# A nanobody against a bacterial HesB/YadR/YfhF-family protein

The surface that this nanobody covered on its target, a bacterial HesB/YadR/YfhF-family protein, was made of two stretches of strand, one mid-chain and one near the C-terminus, together with part of an N-terminal helix and the adjoining loops. The structures described here were computed, and every effect on binding reflects a predictive model's assessment of the interface rather than a measurement.

Target sequence: MLTVTENAQSVVQGLTQGSPEESAGLRIAADDGQFAVTVVAAPQPDDVVVVAGNANVYVAGEVAPALEGQTLDAAETPDGVGFTLAQQA

Starting nanobody: EVQLVESGGGLVQAGGSLRLFCAASGFTVSRFTMAWLRQAPGKRREWVALINRGGEIEYAKSVKDRFTISRDNAKNTVSLQMNSLKPEDTAIYFCAKWSNDGNWFMISWGQGTQVTVSS

Predicted starting complex, target first:
Amino acid sequence: MLTVTENAQSVVQGLTQGSPEESAGLRIAADDGQFAVTVVAAPQPDDVVVVAGNANVYVAGEVAPALEGQTLDAAETPDGVGFTLAQQA
Amino acid sequence: EVQLVESGGGLVQAGGSLRLFCAASGFTVSRFTMAWLRQAPGKRREWVALINRGGEIEYAKSVKDRFTISRDNAKNTVSLQMNSLKPEDTAIYFCAKWSNDGNWFMISWGQGTQVTVSS
């Protein structure tokens, strides 16, 4: 199961104004052989909904197995915000 | 050097329209997901609209059907047409570039342009 840190939950909520009752969220999918992260207004029918507190985090069904044991984290930078996917130690 | 310069903001009456522009340099806009974000006073910066490399577009629910994002590859610009503006649309609007690096995904933005909608 993908783990979503409190930092990532907070950033996603800010970007999407998300709550469990709002559908906008962060979506992880495959693009050209790599993971891609984007913002969506609603999940696709086959998306896996990840436990992320009040943030909406979705995973395309095709990539969900590859995200087992990984962590989605976020960090702010002077010029923006970044998300990371990293294997848990 | 990557730069994003927003323009076109201003004061407008509710119900009015504005068109924002984003001039990009140091990269080609069509090769990245480009987005507009906004930050209202006392709020966090939030996503408004995006257009991906394939031309697919997503809008935040609050602006869908009122705002239109577009991309001009010849001018290397991204635009946001804002119609039926409401006081709650008042914010600094930022043009953003979305970079993917396998395991690192960065959203970078410019200095922003102020949009003020009076009632």

Residues are numbered sequentially along each chain, without an antibody numbering scheme. In the starting model, the binder's CDR3 and the framework just after it ran alongside the target from Asp79 to Leu85, paired through backbone hydrogen bonds. CDR2 faced the target's Asp31, Val39 and Ala41, while framework residues Arg44, Glu46 and Trp47 met the helix and its surroundings. Each candidate was made from the running best and compared with it.

## The CDR2 edge and the CDR3 strand

The first candidate, Glu58Val in CDR2, came out far behind the starting design in the prediction. Glu58 had made a hydrogen bond to the backbone of the target's Ala41, which valine's short hydrocarbon side chain cannot do. Losing that bond may have mattered, but the mutant could not be placed reliably on the target, so there were no new contacts to inspect.

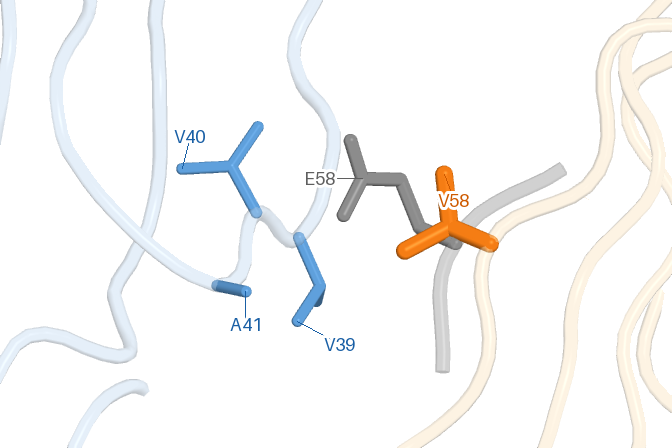
Glu58Val is shown with the old side chain in gray, the new one in orange, and the target's Val39, Val40 and Ala41 in blue. The close-ups each come from a single predicted structure, whose polar contacts are dashed; only those that persist from model to model count as bonds in the text.

Ile107Tyr, in CDR3, also fell far behind. Ile107 had paired its backbone with the target's Val81 and rested against the same residue. With tyrosine, the model found no convincing arrangement of the complex. A long aromatic side chain tipped with a hydroxyl was probably too large or too polar for this nonpolar spot.

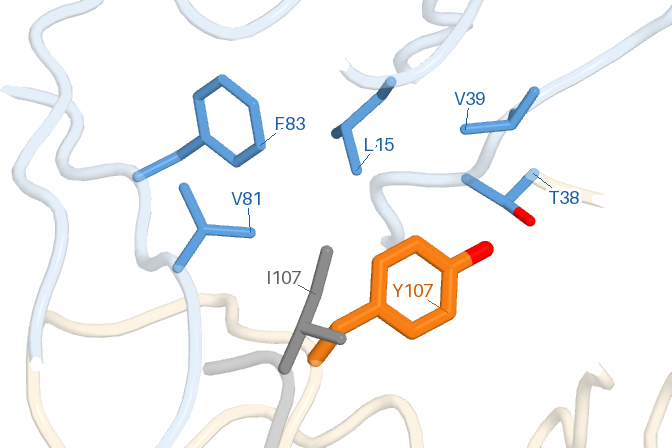
Ile107Tyr is shown among the target's Leu15, Thr38, Val39, Val81 and Phe83.

With Glu58Gln, the prediction put the candidate far behind the starting design, which remained the running best. Glutamine has nearly the shape of glutamate and could in principle have kept the hydrogen bond to the target's Ala41, yet no dependable complex emerged. Taken with the valine result, this suggested that the carboxylate itself mattered, perhaps as a stronger acceptor for a backbone NH.

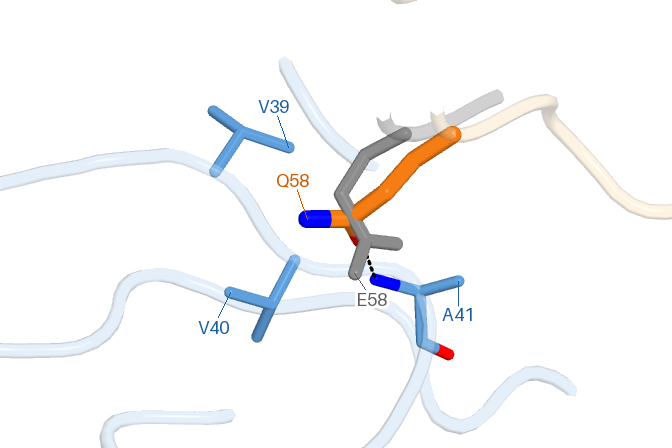
Glu58Gln is shown beside the target's Val39, Val40 and Ala41.

## CDR3 along the target's strands

Trp104His came out ahead in the prediction and became the running best. Both the old and the new ring lay against the target's Thr84, and the binder's neighbouring Asn103 gained a packing contact with the target's Leu85. One reading is that the bulky indole was more than this position needed, and that removing it let the adjacent part of CDR3 settle against the strand.

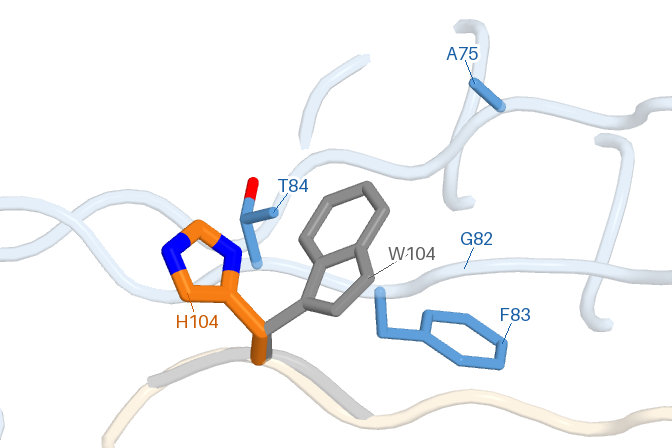
Trp104His is shown with the target's Ala75, Gly82, Phe83 and Thr84.

Asn100Tyr, made on the design carrying His104, landed far behind it. Asn100 had only brushed the target's Phe35, Ala36 and Val37, and the mutant had no trustworthy placement. Such light contacts did not explain so large a loss, although there may simply have been no room for an aromatic ring so near the strand.

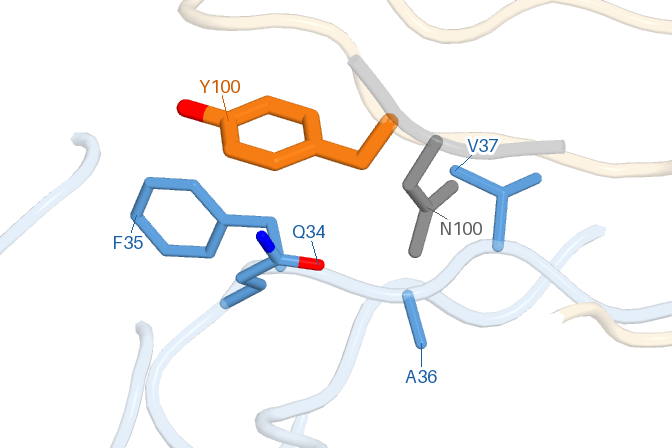
Asn100Tyr is shown next to the target's Gln34, Phe35, Ala36 and Val37.

The prediction placed Phe105Ile far behind as well. Phe105 had nestled among the target's Phe35, Val37, Phe83 and Leu85, bridging both stretches of strand while its backbone paired with Phe83. The isoleucine variant gave no reliable complex. Isoleucine is hydrophobic too, but it is shorter and branches close to the backbone, so it probably could not fill the space that the flat ring had occupied.

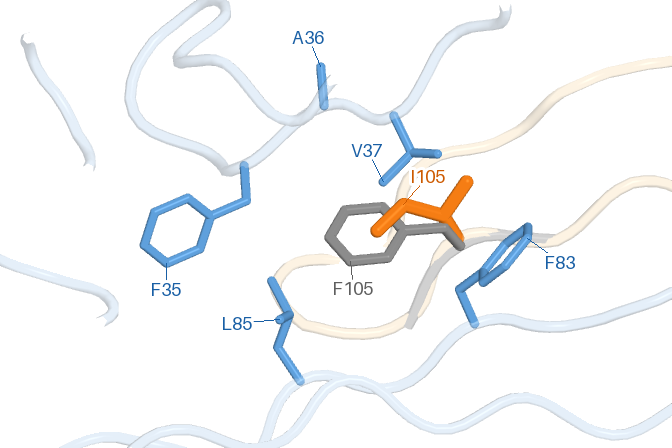
Phe105Ile is shown among the target's Phe35, Ala36, Val37, Phe83 and Leu85.

Ile107Leu moved ahead of the running best and was carried forward with His104. In the preceding model, Ile107's only clear contact had been its backbone pairing with the target's Val81. Leucine kept that pairing and also reached Leu15 on the target's helix. Elsewhere, the binder's Trp98 exchanged a contact with the target's Val39 for one with Phe83. Because the two side chains are isomers, the gain probably came from shape, with leucine's branch one carbon farther out and better placed to meet the helix.

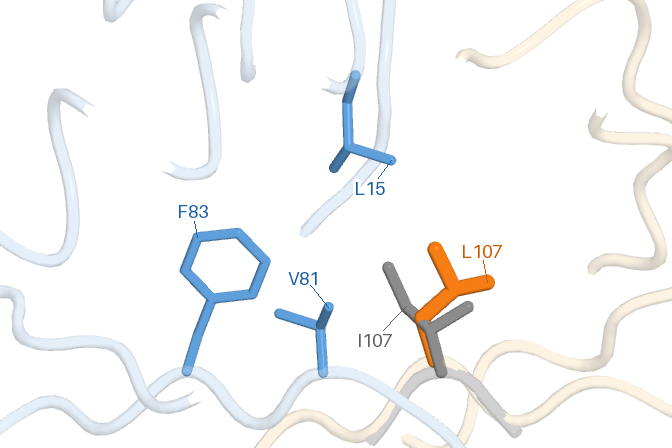
Ile107Leu is shown with the target's Leu15, Val81 and Phe83.

## CDR2 facing the mid-chain strand

Leu50Asp came out ahead in the prediction, and Asp50 joined His104 and Leu107 in the running best. Leu50 had leaned against the target's Val39, whereas aspartate formed a hydrogen bond to the adjacent Thr38, whose hydroxyl is a natural partner for a carboxylate. The binder's Trp98 also picked up a contact with the target's Leu26. Either change could have contributed, and giving up a hydrophobic contact for a polar one was favourable overall.

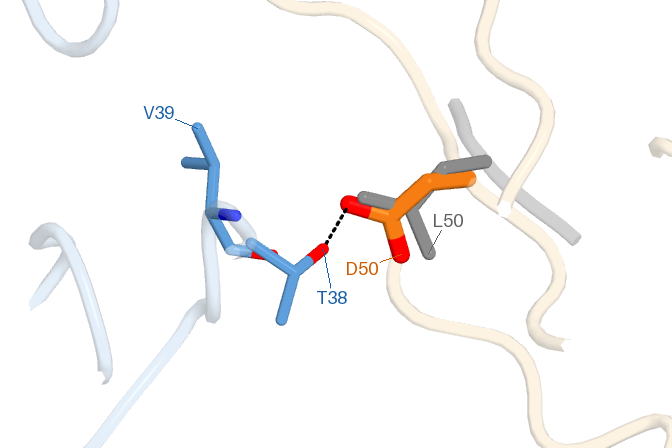
Leu50Asp is shown beside the target's Thr38 and Val39.

## CDR3 beside the C-terminal strand and its loop

His104Ala came out level with the running best, so histidine stayed. Where histidine had rested against the target's Thr84, alanine only grazed Phe83 and Thr84, and the binder's Trp109 gained a contact with the target's Pro78. This suggested that the earlier gain at position 104 owed more to removing tryptophan than to anything particular about histidine.

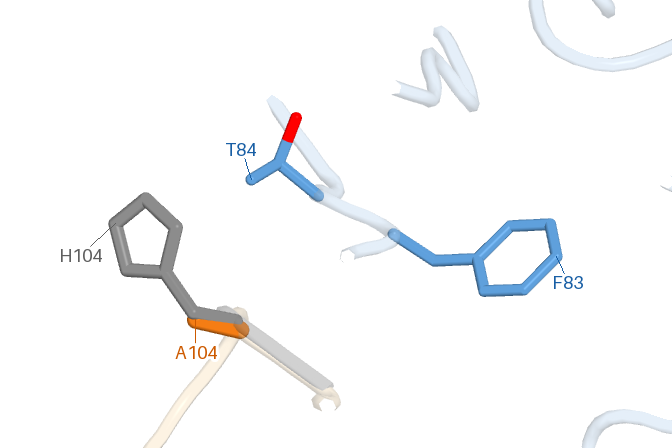
His104Ala is shown with the target's Phe83 and Thr84.

Ser108Glu finished neither ahead nor behind and was not kept. Serine had made only glancing contact with the target's Asp79 and Gly80, and glutamate did the same. A negative charge near Asp79 carried no evident penalty, perhaps because the side chain could turn toward solvent.

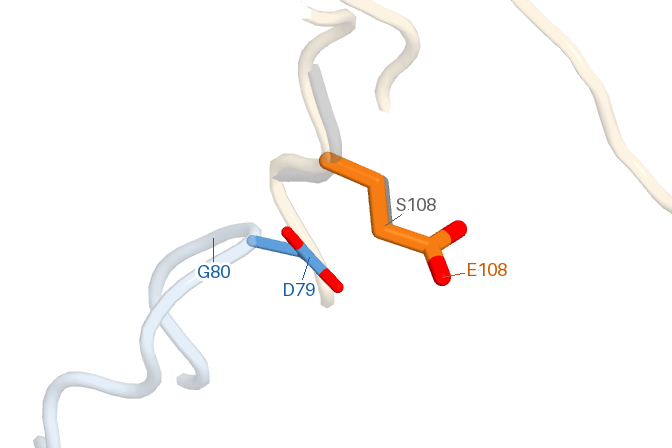
Ser108Glu is shown near the target's Asp79 and Gly80.

The reversion Leu107Ile came out behind in the prediction, and leucine was retained. Isoleucine preserved the backbone pairing with the target's Val81 and sat against that residue, but it lost the contact with Leu15. The preference for leucine therefore held with Asp50 present too, supporting the idea that reaching the helix was worth more than added contact with Val81.

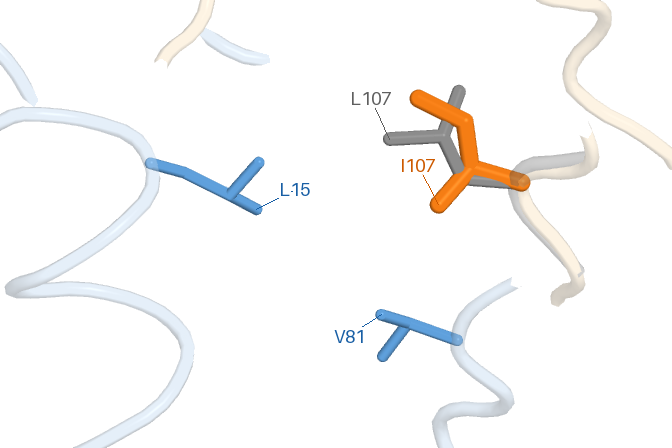
Leu107Ile is shown with the target's Leu15 and Val81.

## Polar contacts around the interface

In CDR1, Thr33Arg ran about even with the running best and was not adopted. Thr33 had scarcely reached the target's Thr38, while arginine lay against it, and the binder's Glu58 gained packing with the target's Ala41. However, Asp50 lost its hydrogen bond to Thr38 and Trp98 lost its contact with the target's Leu26. The gains and losses may have cancelled, with binder positions 33 and 50 competing for the same threonine.

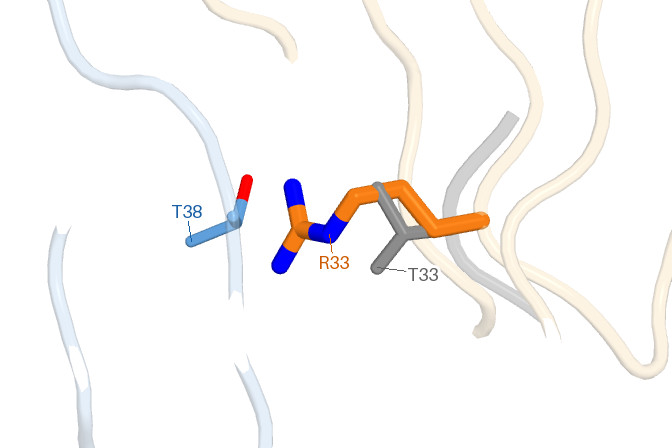
Thr33Arg is shown beside the target's Thr38.

Arg53Gln, in CDR2, left the prediction essentially unchanged, and arginine stayed. Its salt bridge with the target's Asp31 became a hydrogen bond from glutamine to the same residue. A neutral donor apparently served about as well as a positive charge, as can happen where water weakens the attraction within an ion pair.

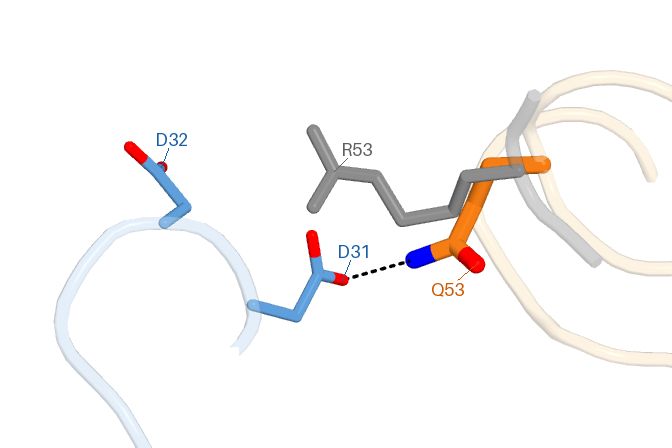
Arg53Gln is shown with the target's Asp31 and Asp32.

The Ser108Tyr candidate also came out level and was set aside. Despite its size, tyrosine merely skimmed the target's Asp79 and Gly80, as serine had. Side chains alternate direction along an extended strand, so with Leu107 facing the target, residue 108 plausibly pointed away.

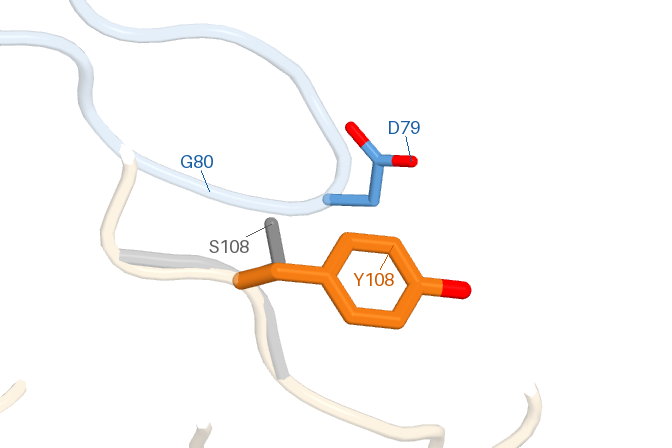
Ser108Tyr is shown near the target's Asp79 and Gly80.

## The two flanks of CDR3

Leu107Asp dropped far behind the running best. Leucine had touched the target's Leu15 while pairing with the backbone of Val81, and with aspartate the model could not settle on a credible complex. A carboxylate here would probably have had to shed its water without finding a polar partner. The same substitution had been favourable at position 50, where a threonine was available to receive it.

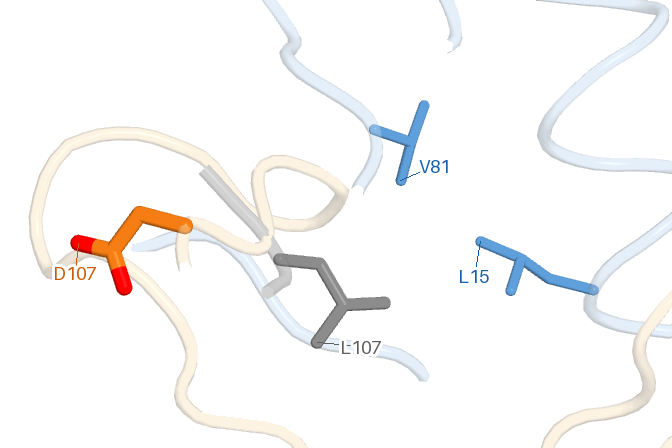
Leu107Asp is shown laid onto the earlier design's pose, with the target's Leu15 and Val81.

Trp98Leu trailed by a wide margin in the prediction. The tryptophan had spanned the target's Leu26, Val37, Thr38 and Phe83, whereas leucine retained only Val37. The hydrogen bond from the binder's Asp50 to Thr38 disappeared as well. The broad indole therefore seemed both to cover a largely hydrophobic patch and to support the neighbouring polar contact.

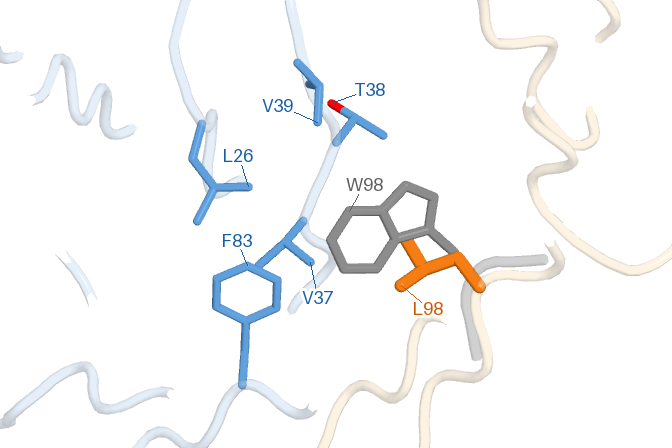
Trp98Leu is shown among the target's Leu26, Val37, Thr38, Val39 and Phe83.

Ser108Arg came out on a par with the running best, so serine remained. Arginine replaced serine's faint contacts at the target's Asp79 and Gly80 with a salt bridge to Asp79, but predicted binding did not improve. The cost of ordering a long, well-hydrated side chain may have offset the attraction.

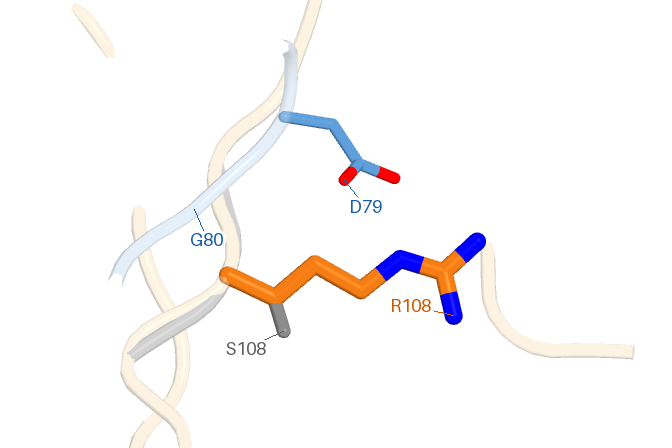
Ser108Arg is shown near the target's Asp79 and Gly80.

## The interface as a whole

The best design overall carried Leu50Asp, Trp104His and Ile107Leu. It came out far ahead of the starting nanobody in the prediction, and its interface was modelled with confidence.

Final nanobody: EVQLVESGGGLVQAGGSLRLFCAASGFTVSRFTMAWLRQAPGKRREWVADINRGGEIEYAKSVKDRFTISRDNAKNTVSLQMNSLKPEDTAIYFCAKWSNDGNHFMLSWGQGTQVTVSS

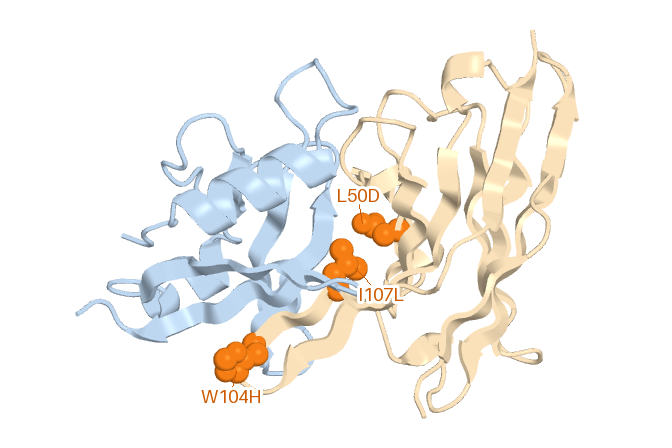
The whole final complex is shown with the target in pale blue, the binder in pale orange, and the side chains changed by Leu50Asp, Trp104His and Ile107Leu as orange spheres.

The predictions favoured a binder that paired its backbone with the target's C-terminal strand and loop, through Asn103, Phe105, Leu107 and Trp109, and set well-fitted hydrophobic side chains beside that pairing. Positions 98 and 105 did best with their large aromatics, tryptophan and phenylalanine, both reaching the target's Val37 and Phe83. Position 107 preferred leucine, which extended to the target's Leu15. In CDR2, the favoured residues were carboxylates, Asp50 for the target's Thr38 and Glu58 for the backbone of Ala41. Framework residues Arg44, Glu46 and Trp47 also made contacts around the helix, but their importance went untested.

Other binder positions were more forgiving: 104 did as well with alanine as with histidine, 53 accepted glutamine, 33 accepted arginine, and 108 was indifferent to every replacement tried. The predictions argued against trading the aromatics at 98 or 105 for smaller aliphatic residues, removing the charge at 58, keeping tryptophan at 104, placing tyrosine at 100 or 107, or putting an acid at 107 against the target's nonpolar surface.